Mutating a minibinder against a DinB family protein

An arginine stands beside a patch of leucines on the helical surface of the target, a DinB family protein from Bacteroidota. An 84-residue minibinder meets this site with two helices. All structures and binding effects here are predictions, not measurements, and may be mistaken.

Target sequence: MLSDACSQQLEELAELLLQLSPEDYSGISPVFKSSSIGQHVRHILEFFECLISQYDQGEINYDLRRRDLRLEADPYFALEKIRELQTINHIPDKELKILQDHFPNSQPVKTSFYRELLYNLEHCVHHQALIRLACLSIPHVRISENFGVARSTLTFISKKAEN

Starting binder: SEKARLEAKLKILQEESDRLTNAKWDKIFDAYIYQQLYGKDGKEGHKKEEEKLKKEAKELKAKKDAVQAIINATEEQIRELEEQ

In silico complex, binder last:
């Protein structure tokens, strides 16, 4: 199930957060040079939150997502948000529209809740792959093999091992 | 009916999954609190409690993942029955 896959990726993120000092989380990463692990985590969580909070009105605009800088500053607030996001499990699919503010005069794009969940899953995995790279310079952090790995890649590896 | 039996099983499994998830998150937040206390005062008792709670959260996650696998298999069985 797609919602379970999203929940699972967010739980992998939570496991990482419990290993990071505040300095590791919010400090500028030498790998990124201009951003922190916390900023990548905030981006993941705000995109999921935007989808969930705008679901009822049916029009999703990620450019208008609420920004909460506490999510990048303190793992506690990120963990709290991940726990809140676990409620996605029983939200039914429905037709949605995508709006955006960065291109003038654009028309709404037709989409669905499950299509946006798939987008958020891929977006999450992408940022997790970047976070994995940043964590290579942090000697005490242990990252699961699934962190930042696409679901399709994991399925392929599993089938190859059975043969 | 077999479908009704599987749906009843699924409800019980989902309730168990929810309980395990909530218990895991309680452990995670308690661990985070002890982590902050240790960072503030350096008391090894706080570090030991943090580590214990993180281990318990990991064990709860493993149990929840096992229940989720059974849920996923049960949902597939129901879909197969609906296709007949």
């Amino acid at each position: 199930m797609l919602s379970d896959a999203c929940s699972q990726q967010l739980e992998e993120l939570a496991e990482l957060l419990l290993q990071l000092s505040p300095e590791d989380y919010s400090g500028i990463s030498p790998v990124f040079k201009s951003s922190s692990i916390g900023q990548h985590v905030r981006h993941i969580l705000e995109f999921f939150e935007c989808l969930i909070s705008q679901y009822d009105q049916g029009e999703i605009n990620y450019d208008l997502r609420r920004r909460d800088l506490r999510l990048e500053a303190d793992p506690y607030f990120a963990l709290e948000k991940i726990r809140e996001l676990q409620t996605i499990n029983h939200i039914p699919d429905k037709e949605l529209k995508i709006l955006q503010d960065h291109f003038p005069n654009s028309q709404p794009v037709k989409t669905s809740f499950y299509r946006e969940l798939l987008y958020n899953l891929e977006h999450c995995v992408h940022h997790q792959a970047l976070i994995r790279l940043a964590c290579l310079s942090i000697p005490h952090v242990r990252i699961s093999e699934n962190f930042g790995v696409a679901r399709s890649t994991l399925t392929f590896i599993s089938k190859k091992a059975e043969n | 009916s077999e479908k009704a039996r599987l749906e009843a099983k699924l409800k019980i499994l989902q309730e168990e999954s929810d309980r395990l998830t909530n218990a895991k998150w309680d452990k995670i937040f308690d661990a985070y609190i002890y982590q902050q206390l240790y960072g503030k005062d350096g008391k090894e008792g706080h570090k030991k409690e943090e580590e214990k709670l993180k281990k318990e959260a990991k064990e709860l996650k493993a149990k929840k993942d096992a229940v989720q696998a059974i849920i996923n298999a049960t949902e597939e069985q129901i879909r197969e029955l609906e296709e007949q």

The binder's first helix lays Trp25, Ile28, Phe29 and Tyr32 across the surface around target Leu18, Leu79 and Arg83, while its second helix reaches target Asp4 and Leu18. Each round mutates the parent sequence, meaning the best binder so far.

What does W25F do in the first helix, where Trp25 rests on target Ala14, Leu79, Ile82 and Arg83? It is predicted to be neutral, and the parent sequence stays. Phe25 keeps only Ile82 and Arg83, suggesting that a smaller ring suffices.

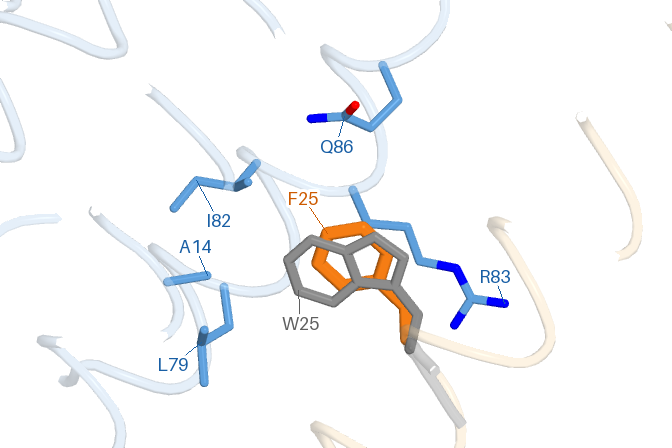
W25F beside target Ala14, Leu79, Ile82 and Arg83, with the old side chain gray, the new one orange and target residues blue. Throughout, dashed lines are the polar contacts of just the one model drawn; the text follows the consensus of the predictions, so the two can differ.

How does K64R fare in the second helix, where Lys64 only grazes target Glu11? Predicted binding is much stronger, and the mutation is kept. Arg64 forms a salt bridge with Glu11, probably helped by its longer reach and broad charged tip. Binder Lys61 also meets Glu11, and binder Asp65 hydrogen-bonds to target Gln8.

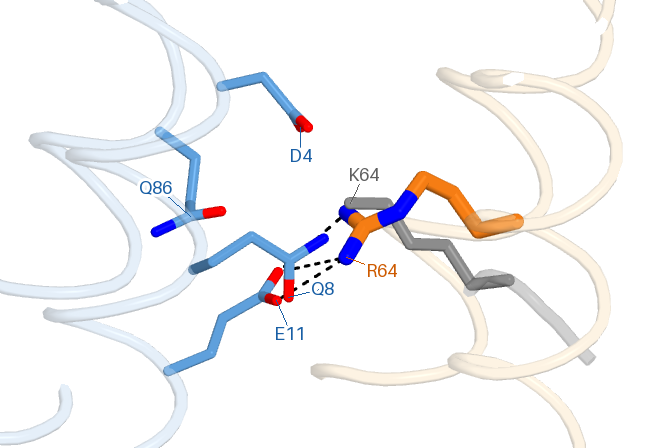
K64R near target Gln8 and Glu11.

What follows from Q14T and N22W, at first-helix positions lightly touching target His90 and Arg83, respectively? The pair comes out far behind in the prediction and is dropped. Thr14 still skims His90 and Trp22 lies against Arg83, so the contacts do not explain the loss.

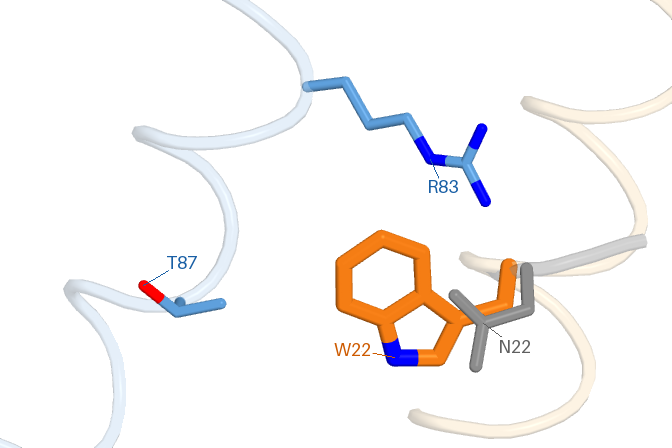
N22W near target Arg83 and Thr87.

What about K24M with G39F in the first helix, where Lys24 forms a salt bridge with target Glu11 and Gly39 has no lasting partner? The pair is predicted to be beneficial and joins the parent sequence. Met24 leans on Glu11, and Phe39 reaches target loop residues Ser21 and Pro22. The added packing may outweigh the lost bridge, though neither mutation is tested alone.

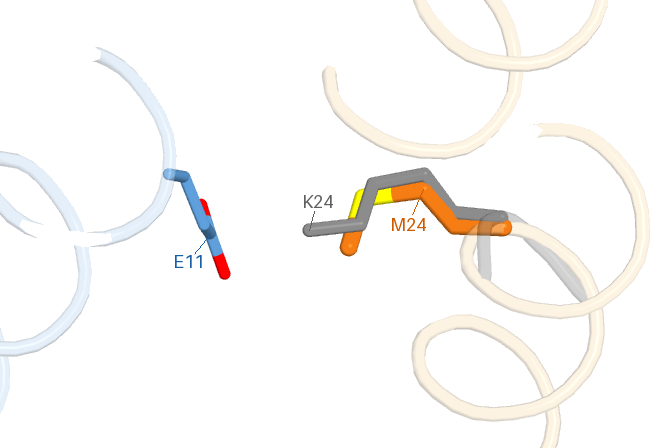
K24M beside target Glu11.

What happens when R64M replaces the arginine paired with target Glu11? Predicted binding is much weaker, so Arg64 stays. Met64 scarcely reaches Glu11, and binder Met24 loses its contact there too. A long side chain without the charge appears insufficient.

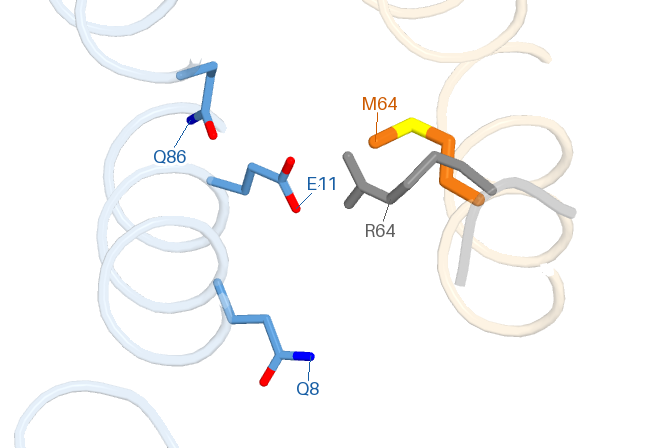
R64M near target Gln8 and Glu11.

How does F29Y affect the first-helix ring nestled against target Tyr76, Leu79, Glu80 and Arg83? It is disfavored by the calculation and set aside. Tyr29 loses Tyr76 and Glu80, perhaps because the ring must shift to accommodate its hydroxyl.

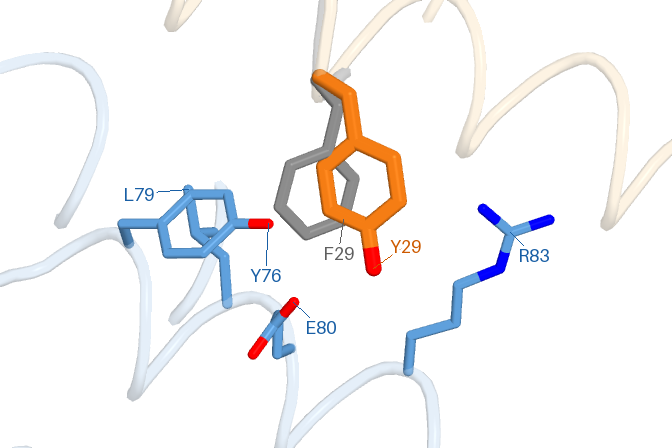
F29Y among target Tyr76, Leu79, Glu80 and Arg83.

What comes of W25L with D26W, where Trp25 now touches target Ala14, Ile82, Arg83 and Gln86, and neighboring Asp26 forms a salt bridge with Arg83? The pair is predicted to be strongly deleterious and is discarded. Leu25 trades Ala14 for target Glu11, while Trp26 touches Arg83 without balancing its charge. Losing either the bridge or the aromatic ring at 25 could be responsible.

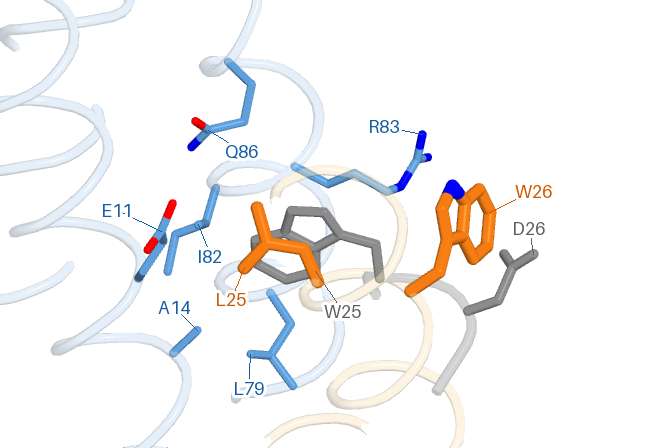
W25L and D26W near target Ala14, Ile82, Arg83 and Gln86.

What does Q35V do to a first-helix position that hydrogen-bonds to the backbone of target Leu18? It comes out ahead in the prediction and is carried forward. Val35 sits against Leu18, and binder Phe39 exchanges target Pro22 for Leu20. Nonpolar contact seems to suit this leucine, even though binder Tyr32 and Lys54 also give up hydrogen bonds.

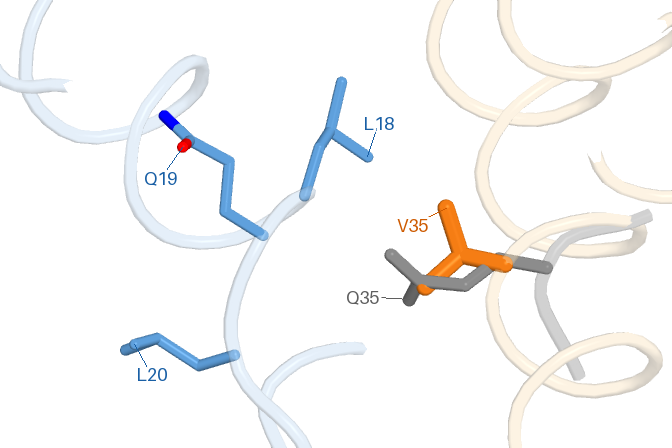
Q35V beside target Leu18, Gln19 and Leu20.

How do W25D and D26L fare in place of the ring and the salt bridge that meet target Arg83? They are heavily disfavored by the calculation and are not kept. No reliable binding arrangement emerges, so new contacts cannot be assigned. Plausibly, aspartate suits the largely nonpolar patch poorly, and leucine cannot pair with arginine's charge.

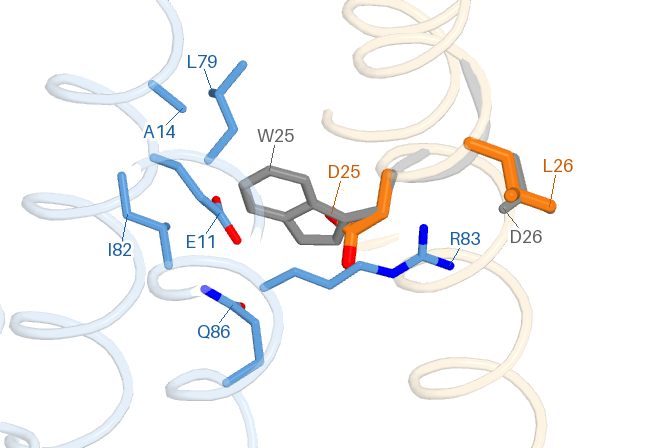
W25D and D26L laid onto the parent sequence's pose, near target Ile82 and Arg83.

What does W25F do in the present parent sequence, with Trp25 against target Ala14, Ile82, Arg83 and Gln86? Predicted binding is about unchanged, and Trp25 remains. Phe25 holds all of these but Ala14, which again suggests that this contact is dispensable.

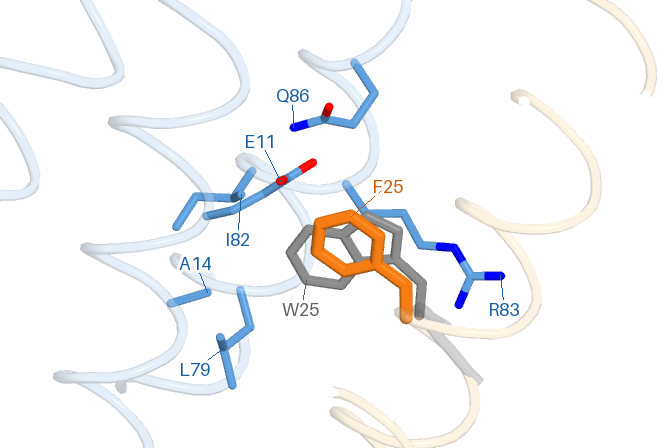
W25F among target Ala14, Ile82, Arg83 and Gln86.

What if R64N puts a short amide in place of the bridge to target Glu11? It is predicted to be deleterious and is dropped. Asn64 finds no stable partner, and binder Asp65 and Gln68 let go of target Gln8 and Asp4. Asparagine probably lacks both the reach and the charge.

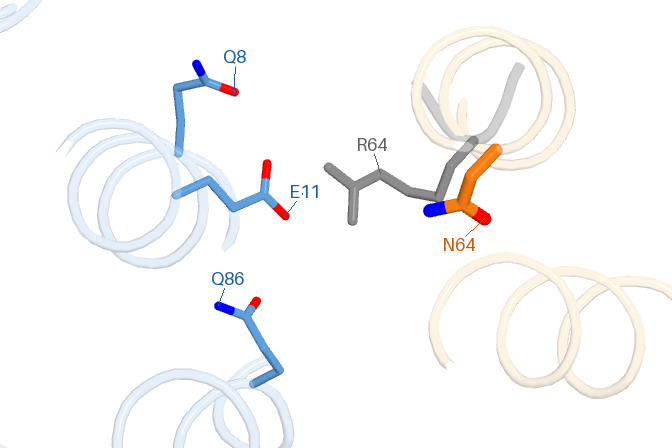
R64N near target Gln8 and Glu11.

What results from F29W with Q68Y, where Phe29 touches target Tyr76, Leu79, Glu80 and Arg83, and second-helix Gln68 touches target Asp4? Predicted binding is far weaker, and the parent sequence stands. Both larger residues keep their partners, but binder Lys61 loses a salt bridge to target Glu11. Extra bulk at either position may disturb the fit.

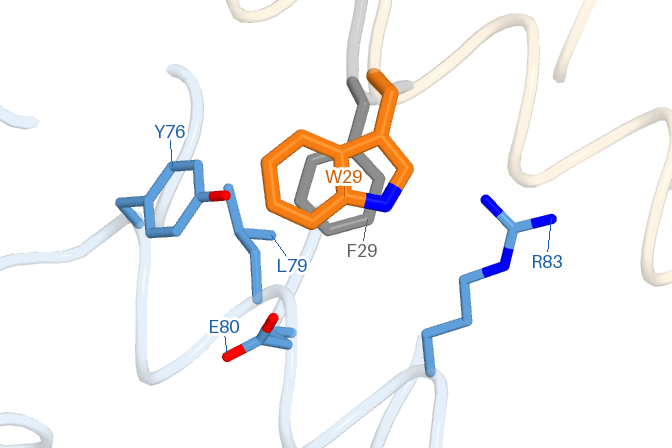
F29W among target Tyr76, Leu79, Glu80 and Arg83.

How does K61N fare in the second helix, where Lys61 hydrogen-bonds to target Gln8 and pairs with target Glu11? It falls far behind in the prediction, so Lys61 stays. Asn61 merely brushes Glu11, and binder Ile28, Asp65 and Gln68 lose contacts as well. The long, positive side chain may help seat the binder.

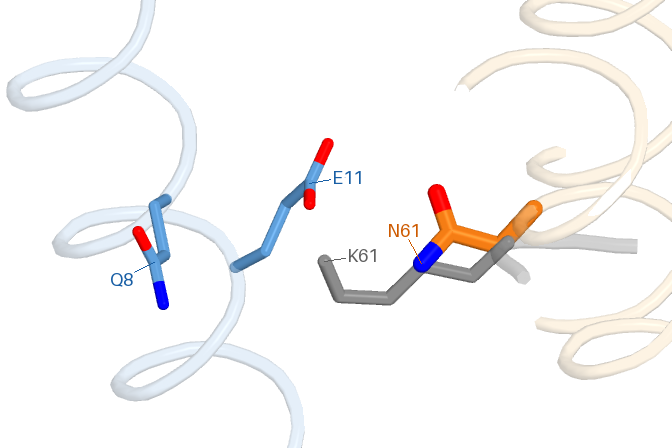
K61N beside target Gln8 and Glu11.

What does E50D change in the second helix, where Glu50 hardly reaches target Leu18? It is predicted to be neutral and is not adopted. Asp50 makes no persistent contact, consistent with a peripheral position.

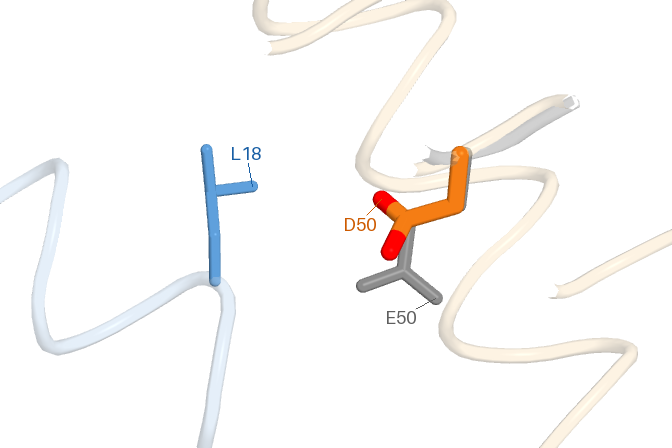
E50D near target Leu18.

What about Q14S, which shortens a side chain resting on target His90? The calculation rates it about level, leaving the parent sequence unchanged. Ser14 only skims His90, so this packing probably contributes little.

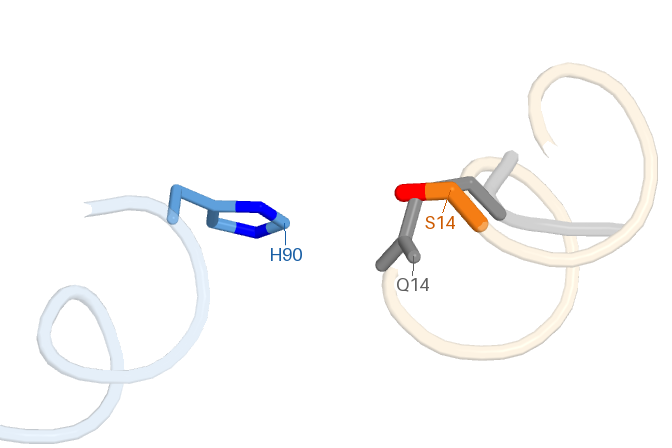
Q14S beside target His90.

What happens with K54Y, where second-helix Lys54 lies against target Leu18? Predicted binding is much the same, and Lys54 is retained. Tyr54 keeps Leu18 and adds target Glu15, but the wider contact brings no evident advantage.

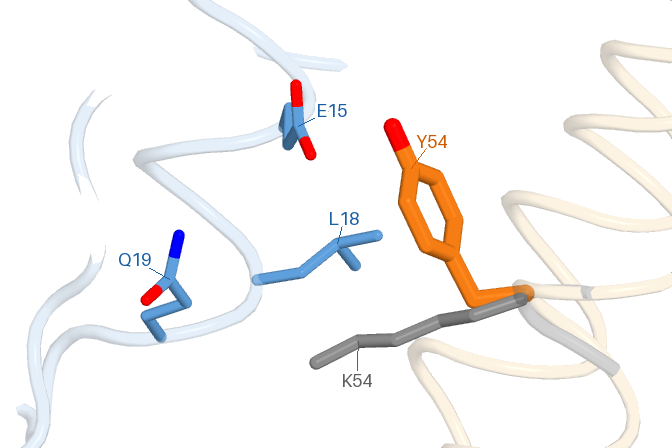
K54Y near target Glu15, Leu18 and Gln19.

How do Q14I and K61R act together, with Gln14 on target His90 and Lys61 bonded to target Gln8 and Glu11? The pair is predicted to be neutral and is left out. Ile14 grazes His90, while Arg61 keeps both bonds and adds salt bridges to target Glu12 and Glu15. Such bridges may gain little in competition with water, or the mutations may offset each other.

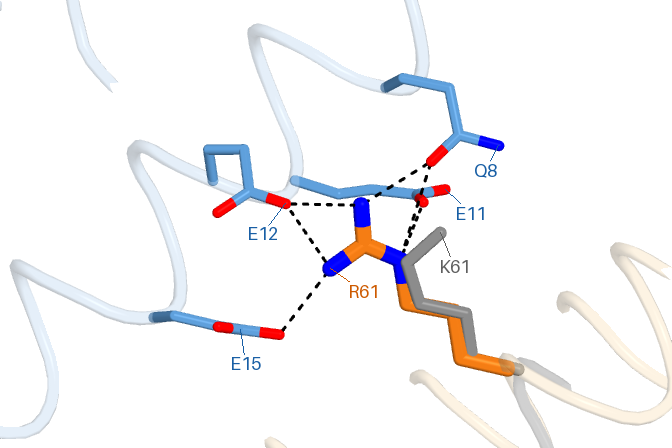
K61R beside target Gln8, Glu11, Glu12 and Glu15.

What follows from F29Y with F39W, where Phe29 meets target Tyr76, Leu79, Glu80 and Arg83, and Phe39 covers target Gln19, Leu20 and Ser21? The pair comes out behind in the prediction and is dropped. Tyr29 loses Tyr76, Trp39 moves to target Pro22, and binder Val35 leaves target Leu18. F29Y is disfavored alone, so the part played by F39W is uncertain.

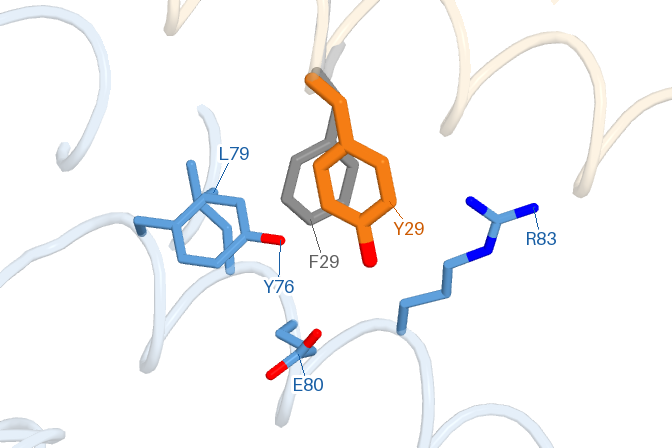
F29Y among target Tyr76, Leu79, Glu80 and Arg83.

The best design overall carries K24M, Q35V, G39F and K64R. Its interface is confidently modelled, and its predicted binding is much stronger than that of the starting binder.

Final binder: SEKARLEAKLKILQEESDRLTNAMWDKIFDAYIYVQLYFKDGKEGHKKEEEKLKKEAKELKAKRDAVQAIINATEEQIRELEEQ

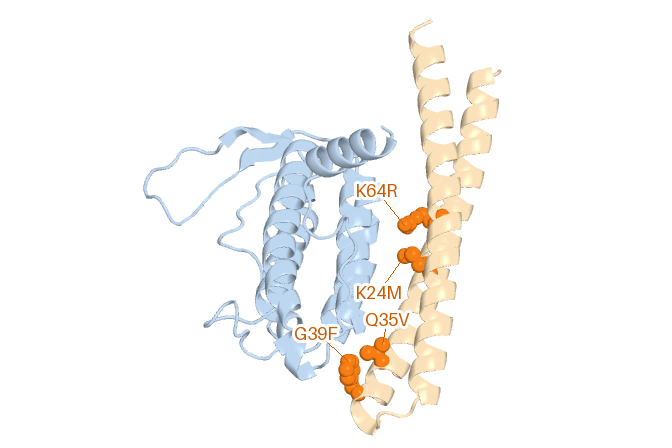
The final complex, with the target pale blue, the binder pale orange and side chains that differ from the start as orange spheres.

What does this target want from a binder? On the second helix, the predictions favor long, positive side chains facing target Glu11: arginine at 64, and lysine or possibly arginine at 61. On the first helix, they favor tryptophan or phenylalanine at 25, phenylalanine at 29, and valine at 35 against target Leu18. Binder Met24 and Phe39 are favored as a pair. Binder Asp26 looks worth keeping opposite target Arg83, although it is never changed alone.

The predictions argue against uncharged replacements at binder positions 61 and 64, tyrosine at 29, and giving up the ring at 25 together with the acid at 26. They also disfavor Q14T with N22W, and F29W with Q68Y, both of which add bulky rings to the interface. The single mutations tried at 14, 50 and 54 make little predicted difference.